# Designing a minibinder against ribosome-binding factor A

The target is ribosome-binding factor A from Spirochaetota, a bacterial protein that helps the small ribosomal subunit mature.

Target sequence: MSIREERIKKSIEKEVMNLIVNGSIKDPRVPNLLTITKVTLSKDKHYSHIYITLTGTEQAKELAVKGLNNAKGFIQLNLADKLQLRYTPKIEFRLDKFEDKAELVDELLKQISDELHNGAIKSDE

The starting design is a helical minibinder of 75 residues: SKEFEALIYFAKLIKTNLQYMIELKNYSEENLREIYSYFRKLEKAVERMKDEEEKKELEKYLSELRSLFREVEAQ

Predicted structure:
């Protein structure tokens, strides 16, 4: 029961990440660097929420969630084929809002990118 | 520190992606190149850290990530 639920959640995570890393999700709003922090499964196992985290602006994060949800029919078909469950849960992607470290990473990455650009300019001097 | 925790988070994000590429043996070359680009930014961020104890801990993550990249490339 609890073990079966955790196996279903892990299988969902694994297949979704497979589609991301192999480039099968073609929506340009979905970035290459993202990960799943939590998968929930409803008591009847008919519904699943998939929480993601990624670096970027709040707008970029919202667009990534929209892109993933736009692709959920495709992802749903792949889950059904791969998991071979009697009922494949209906999925929905959500942003994990408790990952505030993503904003600080975004700030650090912007600083590093600016320095790499400025360093290239300064090296000409 | 907050910078240290953010960089640990960033390292784990990269690590998780690489581990899936290794486990599933099915990844796009474009995705790998972009993940490597993020890793290079992590390297620069760690290089700039002033706290030597935190920097030393993050260097362990960098070493592990380098090993994972070699493992992906060897497939």
């Amino acid at each position: 029961m609890s073990i079966r639920e955790e196996r279903i959640k892990k299988s969902i995570e694994k297949e979704v990440m497979n589609l991301i890393v192999n480039g099968s999700i073609k929506d340009p709003r979905v970035p290459n660097l993202l990960t799943i922090t939590k998968v929930t499964l409803s008591k009847d196992k008919h519904y699943s929420h998939i929480y993601i985290t990624l670096t970027g602006t709040e707008q970029a994060k919202e667009l990534a969630v929209k892109g993933l949800n736009n692709a959920k029919g495709f992802i749903q078909l792949n889950l059904a084929d791969k998991l071979q469950l009697r009922y494949t849960p209906k999925i929905e992607f959500r942003l994990d809002k408790f990952e505030d470290k993503a904003e600080l990473v975004d700030e650090l990455l912007k600083q590093i990118s600016d320095e790499l650009h400025n360093g290239a300019i300064k090296s000409d001097e | 520190s907050k910078e240290f925790e953010a960089l640990i988070y960033f390292a784990k994000l990269i690590k998780t992606n690489l581990q899936y590429m290794i486990e599933l043996k099915n990844y796009s070359e474009e995705n790998l190149r972009e993940i490597y680009s993020y890793f290079r930014k992590l390297e620069k961020a760690v290089e700039r850290m002033k706290d030597e104890e935190e920097k030393k801990e993050l260097e362990k993550y960098l070493s592990e990530l380098r090993s994972l990249f070699r493992e992906v490339e060897a497939q």

The site on the target spans a helical stretch from Glu13 to Asn22, a central patch comprising Asn32 to Thr35 and Thr53 to Thr55, and a helix from Lys101 to Leu116. All structures and effects on binding described here come from computation, not experiment. Each candidate is built from, and compared with, the best design so far, called the working design. Edited residues always belong to the binder.

## Candidate 1

What follows from leucine in place of Asn26, phenylalanine in place of Asn31 and arginine in place of Glu34? Loop residue Asn26 touches target Asn22. In helix 2, Asn31 hydrogen-bonds to the target's Val21 backbone and Glu34 to its Asn32.

Prediction: The edits are neutral and are not kept. Leu26 and Phe31 rest on target Val21, while Arg34 still bonds to Asn32. New packing may simply offset the lost backbone bond and other lost contacts.

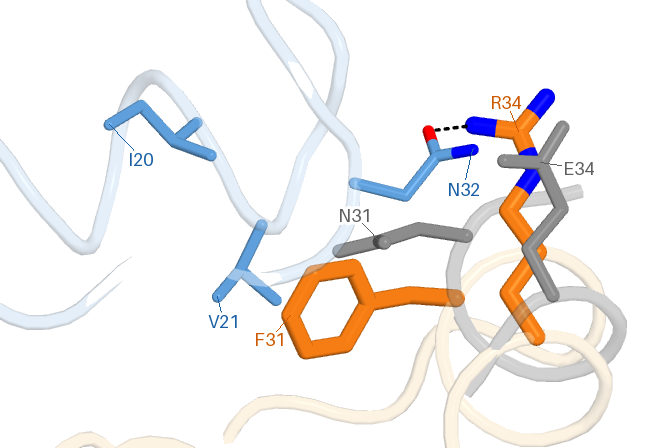
Phenylalanine in place of Asn31 and arginine in place of Glu34 near target Ile20, Val21 and Asn32, with old side chains gray, new ones orange and target residues blue. The close-ups each come from a single predicted structure, whose polar contacts are dashed; the discussion ignores those that don't recur across predictions.

## Candidate 2

How does the binder fare with arginine in place of Glu5 and tryptophan in place of Leu13? Both lie in helix 1, Glu5 against target Lys101 and Leu13 against target Leu33 and Thr35.

Prediction: It ranks about level, so the working design stays. The old contacts persist and Trp13 adds target Thr55, but binder Asn17 loses its bond to the target's Leu34 backbone. Gains and losses probably cancel.

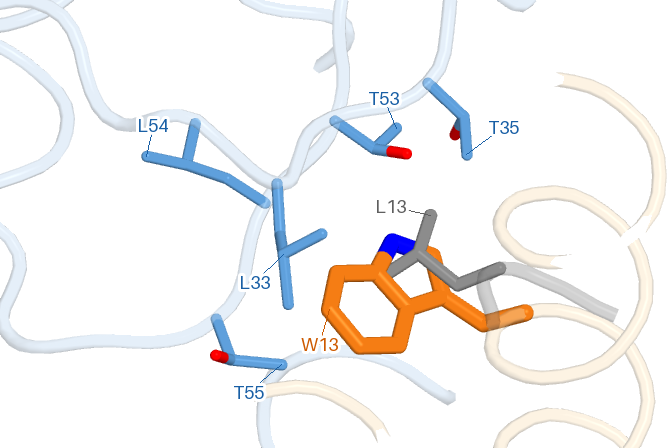
Tryptophan in place of Leu13, with target Leu33, Thr35 and Thr55.

## Candidate 3

What about tyrosine in place of Leu13, glutamate in place of Asn31 and arginine in place of Lys44? Leu13 meets the target's Leu33 and Thr35, Asn31 its Val21 and Asn32, and Lys44, in helix 2, its Ile112.

Prediction: The candidate ranks far lower, with no reliable placement on the target. Bulk at position 13 seems an insufficient explanation, since tryptophan was tolerated. A hydroxyl or charge near nonpolar surface may be responsible.

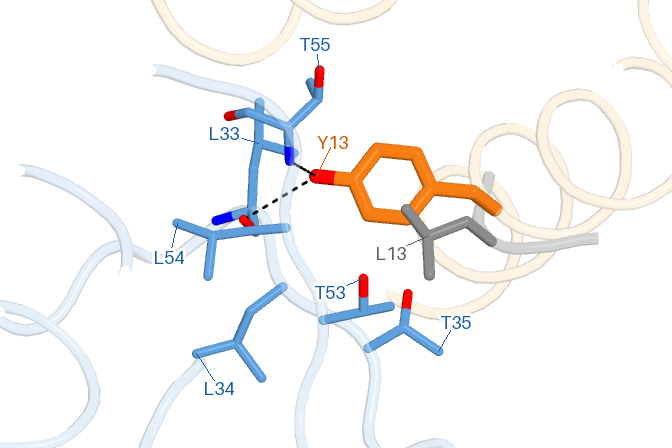
Tyrosine in place of Leu13, with target Leu33, Thr35 and Thr55.

## Candidate 4

What happens with tryptophan in place of Asn31 and lysine in place of Arg48? Asn31 bonds to the target's Val21 backbone. Arg48, in helix 2, bonds to target Gln111 and forms a salt bridge with Glu115.

Prediction: This pair underperforms in silico, and its binding geometry is uncertain. Lysine keeps the charge but may not engage both partners, or tryptophan may crowd a spot that accepted phenylalanine.

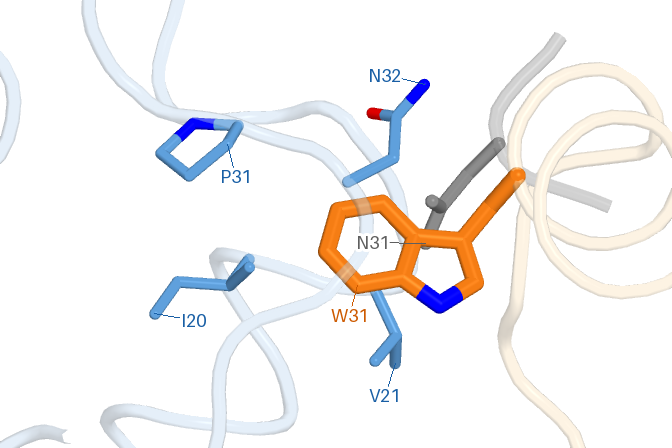
Tryptophan in place of Asn31, with target Ile20, Val21 and Asn32.

## Candidate 5

What is the effect of tyrosine in place of Phe10 and tryptophan in place of Leu24? In helix 1, Phe10 lies against target Leu33, Val105 and Leu109, and Leu24 against target Lys14 and Asn18.

Prediction: The edits are deleterious, leaving no trustworthy complex. A hydroxyl may be costly among the nonpolar neighbours of position 10, though the tryptophan could also contribute.

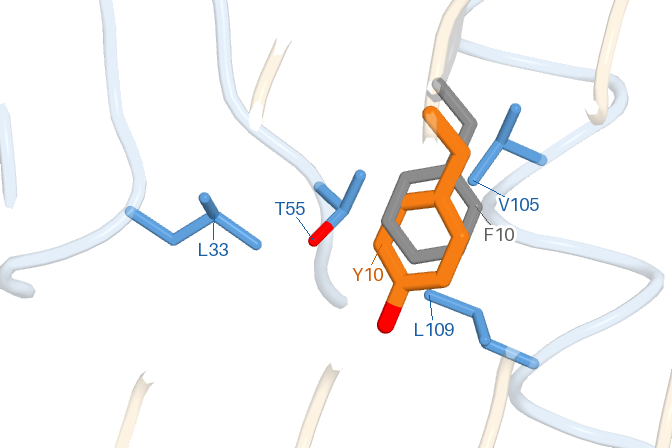
Tyrosine in place of Phe10, with target Leu33, Val105 and Leu109.

## Candidate 6

Where does the design rank with alanine in place of Glu5, leucine in place of Ile14 and isoleucine in place of Tyr38? Glu5 touches target Lys101. Ile14 in helix 1 and Tyr38 in helix 2 share target Leu33, and Tyr38 also reaches Leu109.

Prediction: It ranks much lower and finds no settled position. Reshaping two side chains around target Leu33 plausibly spoils their fit.

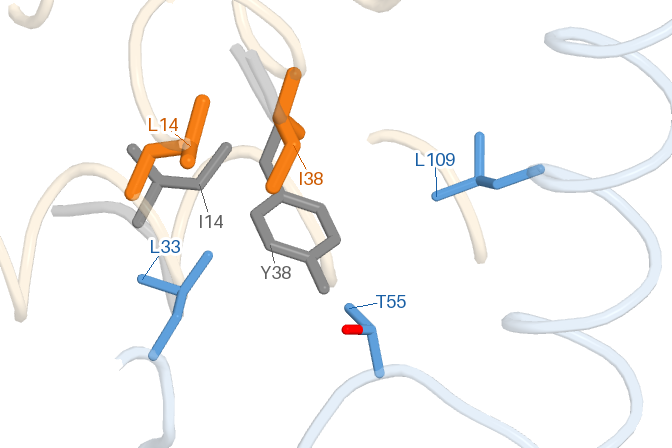
Isoleucine in place of Tyr38 and leucine in place of Ile14, with target Leu33, Thr55 and Leu109.

## Candidate 7

What comes of isoleucine in place of both Tyr27 and Tyr38? Loop residue Tyr27 only grazes target Val21 and Asn22, whereas Tyr38 spans target Leu33 and Leu109.

Prediction: The candidate underperforms in silico, without a dependable binding mode. Both candidates with Ile38 rank lower, suggesting that the ring's reach matters, although neither tests it alone.

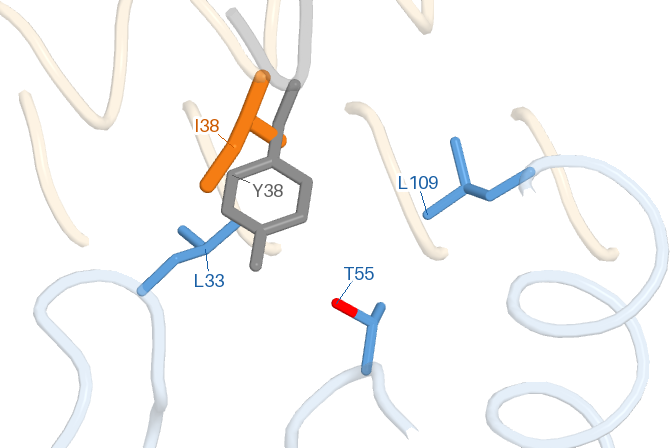
Isoleucine in place of Tyr38, with target Leu33, Thr55 and Leu109.

## Candidate 8

How do threonine in place of Phe10 and valine in place of Tyr27 compare? Phe10 contacts target Leu33, Val105 and Leu109, while Tyr27 brushes target Val21 and Asn22.

Prediction: They rank lower, and the docking is unclear. Small, polar threonine probably covers the hydrophobic patch poorly, but the loop edit may share the cost.

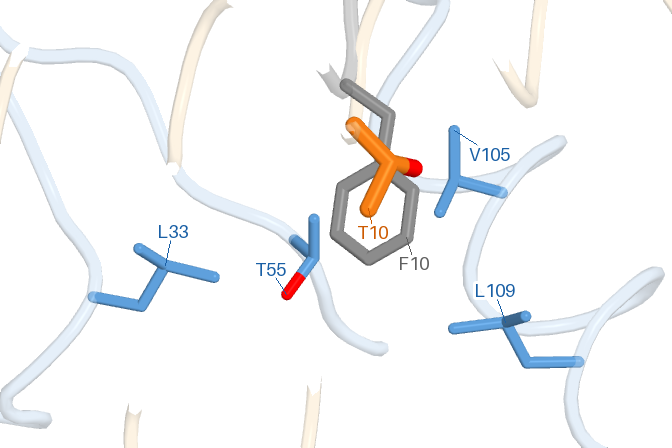
Threonine in place of Phe10, with target Leu33, Val105 and Leu109.

## Candidate 9

What results from arginine in place of Ala6 and histidine in place of Ser28? Ala6, in helix 1, sits against target Leu104. Loop residue Ser28 makes a backbone-to-backbone hydrogen bond with target Val21.

Prediction: The pair is strongly deleterious, and no convincing complex emerges. Either larger side chain could obstruct a close approach to the target.

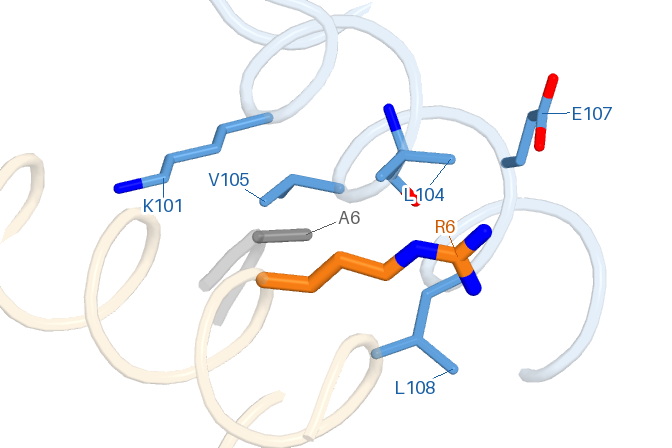
Arginine in place of Ala6, with target Lys101, Leu104 and Leu108.

## Candidate 10

How about valine in place of Ser28 and leucine in place of Lys44? Ser28 pairs its backbone with target Val21, and Lys44 leans on target Ile112.

Prediction: The ranking is far lower, with the binder's position unresolved. Leucine looks chemically suited to Ile112, so suspicion falls on replacing Ser28, which may shape the loop. That remains unproven.

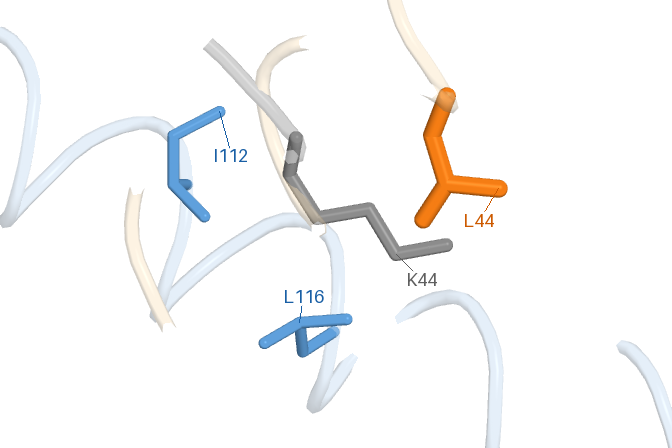
Leucine in place of Lys44, with the variant overlaid on the earlier design's pose beside target Ile112 and Leu116.

## Candidate 11

What follows from glutamate in place of Tyr9, glycine in place of Glu30 and methionine in place of Ile35? Tyr9, in helix 1, bonds to target Thr53 and touches Glu99, Lys101, Ala102 and Val105. In helix 2, Glu30 skims target Asn32 and Ile35 meets Leu33.

Prediction: The trio ranks lower and cannot be placed with confidence. Glu9 gives up a broad ring and brings negative charge near target Glu99, while glycine may weaken helix 2.

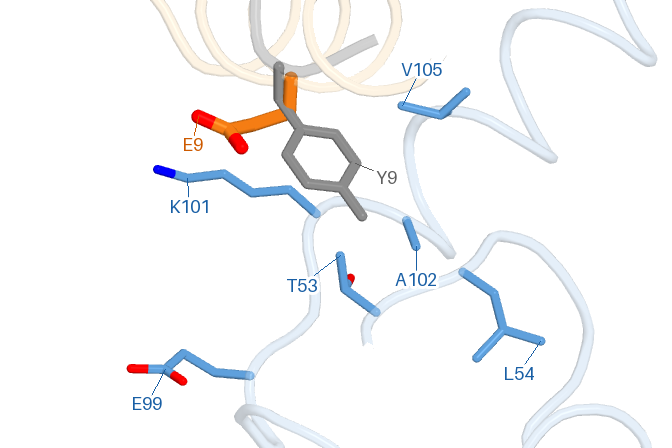
Glutamate in place of Tyr9, with target Thr53, Glu99, Lys101 and Val105.

## Candidate 12

What happens with tyrosine in place of Asn26 and aspartate in place of Asn31? Asn26 touches target Asn22, and Asn31 bonds to the target's Val21 backbone.

Prediction: The edits are deleterious, and the arrangement of the complex is doubtful. Aspartate cannot donate a hydrogen bond as asparagine does, and its charge may sit badly beside valine, like the earlier glutamate's.

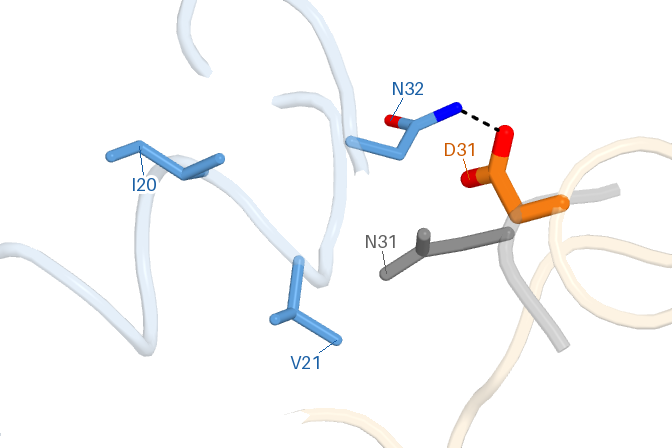
Aspartate in place of Asn31, with target Ile20, Val21 and Asn32.

## Candidate 13

How does the binder fare with methionine in place of Leu13 and aspartate in place of Glu34? Leu13 rests on target Leu33 and Thr35, and Glu34 bonds to target Asn32.

Prediction: It outperforms the working design in silico and replaces it. Met13 touches target Leu33, Leu54 and Thr55, while Asp34 keeps the Asn32 bond. Flexible methionine may follow this surface better than leucine or a rigid ring, though aspartate could contribute too.

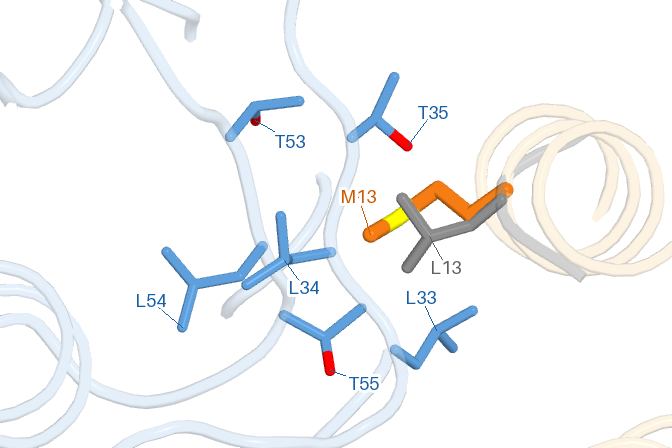
Methionine in place of Leu13, with target Leu33, Thr35, Leu54 and Thr55.

## Candidate 14

What is the effect of tryptophan in place of Leu7 and glutamine in place of Asn17? In helix 1 of the working design, Leu7 touches target Leu108 and Asn17 touches target Leu33.

Prediction: The ranking holds about steady, and neither edit is retained. Trp7 extends to target Leu109 and Ile112, while Gln17 shifts to target Val21 and bonds to the Asn32 backbone. The contacts do not explain the lack of gain.

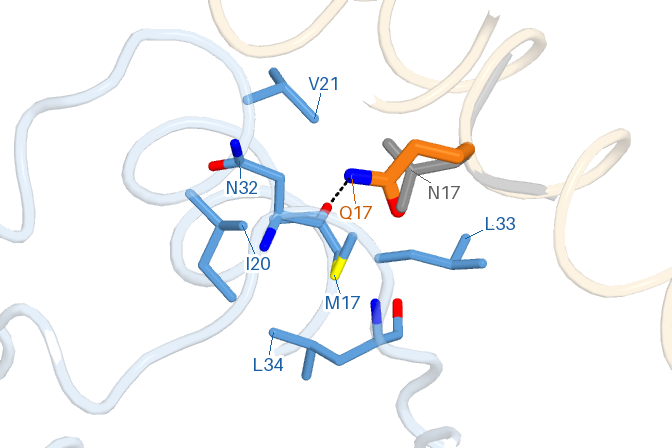
Glutamine in place of Asn17, with target Val21, Asn32 and Leu33.

## Candidate 15

What about alanine in place of Phe10 and phenylalanine in place of Tyr20? Phe10 covers target Val105 and Leu109. Tyr20, in helix 1, bonds to target Glu13 and lies along Lys14 and Met17.

Prediction: The candidate ranks lower. Ala10 reaches only target Val105, and Phe20 touches target Glu13 and Met17 but lacks the hydroxyl needed for the bond. Either loss could explain the drop.

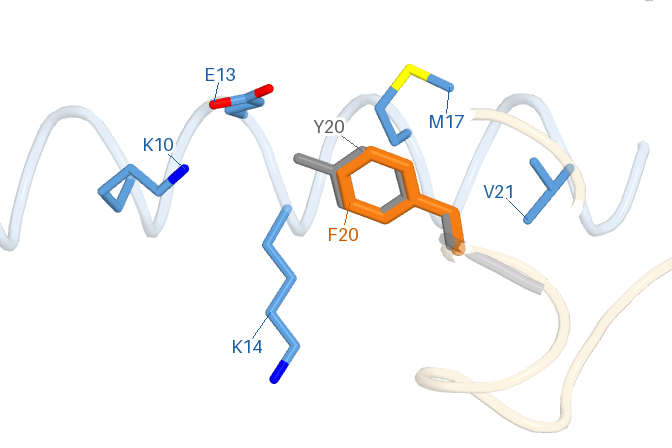
Phenylalanine in place of Tyr20, with target Glu13, Lys14 and Met17.

## Candidate 16

What comes of aspartate in place of Tyr27 and tryptophan in place of Arg48? Tyr27 lightly touches target Val21 and Asn22, while Arg48 engages target Gln111 and Glu115.

Prediction: This pair underperforms badly in silico and yields no credible docking. Tryptophan cannot form the salt bridge, a likely cost, though the new loop charge may also matter.

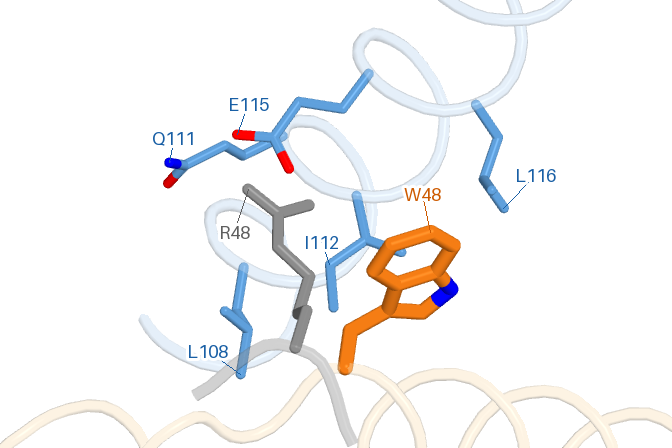
Tryptophan in place of Arg48, with target Gln111, Ile112 and Glu115.

## Candidate 17

Where does the design rank with serine in place of Asn26 and valine in place of Asn31? Asn26 now only brushes target Asn18, Val21 and Asn22. Asn31 lies against target Val21 and bonds to Asn32 and the Ile20 backbone.

Prediction: It ranks far higher and becomes the working design. Ser26 stays at the margin, and Val31 meets target Val21 and Asn32 without the hydrogen bonds. A compact nonpolar group may fit here better than the acids and rings tried earlier, although serine's share is unknown.

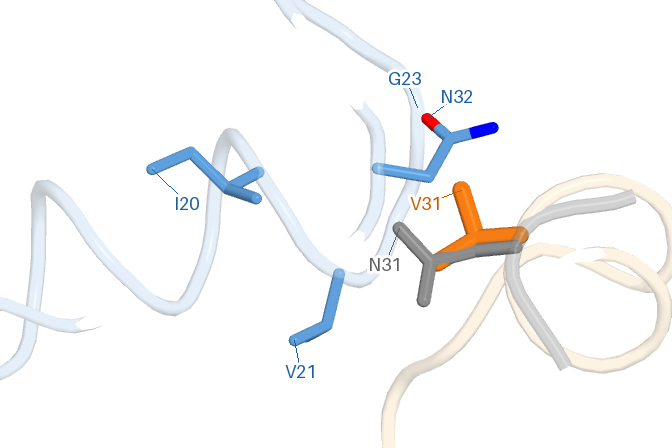
Valine in place of Asn31, with target Ile20, Val21 and Asn32.

## Candidate 18

What results from tryptophan in place of Tyr9, histidine in place of Tyr27 and arginine in place of Lys56? Tyr9 bonds to target Thr53 and touches Lys101 and Ala102. Tyr27 grazes target Val21 and Asn22, and Lys56, in helix 3, has no lasting target contact.

Prediction: The edits are beneficial and are carried forward. Trp9 spreads over target Thr53, Thr55, Glu99, Lys101, Ala102 and Val105, and hydrogen-bonds to Glu99. The His27 backbone bonds to target Asn22, while Arg56 stays out of the interface. The larger ring is a plausible source of the gain, but no edit is isolated.

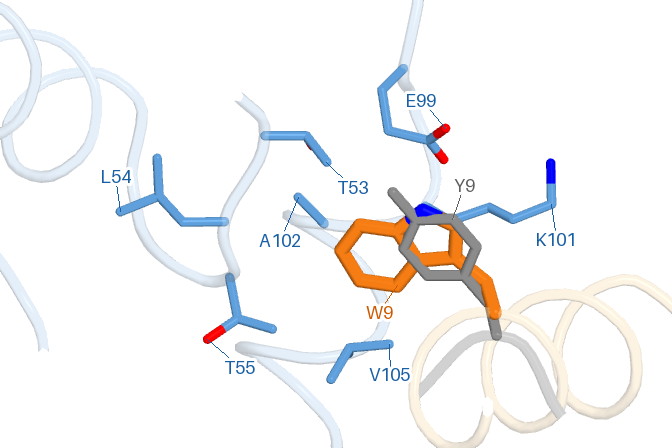
Tryptophan in place of Tyr9, with target Thr53, Thr55, Glu99, Lys101, Ala102 and Val105.

## The final design

Candidate 18 is the best overall, ranking far higher than the start with a confidently predicted interface. It carries Trp9, Met13, Ser26, His27, Val31, Asp34 and Arg56.

Final sequence: SKEFEALIWFAKMIKTNLQYMIELKSHSEEVLRDIYSYFRKLEKAVERMKDEEEKRELEKYLSELRSLFREVEAQ

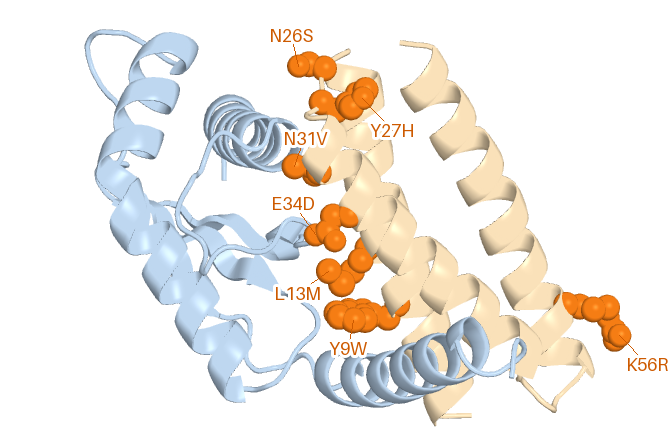
The final complex, with the target pale blue, the binder pale orange and side chains that differ from the start as orange spheres.

## What this target wants from a binder

Since every candidate combines edits, these preferences are inferences. The predictions favor a largely hydrophobic centre: binder Trp9 between target Thr53 and Val105, Phe10 on Val105 and Leu109, flexible Met13 and Ile14 on Leu33, and Tyr38 bridging Leu33 and Leu109. Beside target Val21, they favor compact, nonpolar Val31 and a loop with Ser26, His27 and Ser28.

At the edges they favor polar partners: binder Tyr20 for target Glu13, Asp34 for Asn32, and Arg48 for Gln111 and Glu115. Binder Glu23 also pairs with target Lys14 in the model, though it is never varied.

The predictions argue against shrinking Phe10 or adding a hydroxyl to it, removing the ring at position 38, placing acids at 9 or 31, and replacing Ala6, Ser28 or Arg48. Extra contacts alone, as with tryptophan at position 7, do not ensure stronger predicted binding.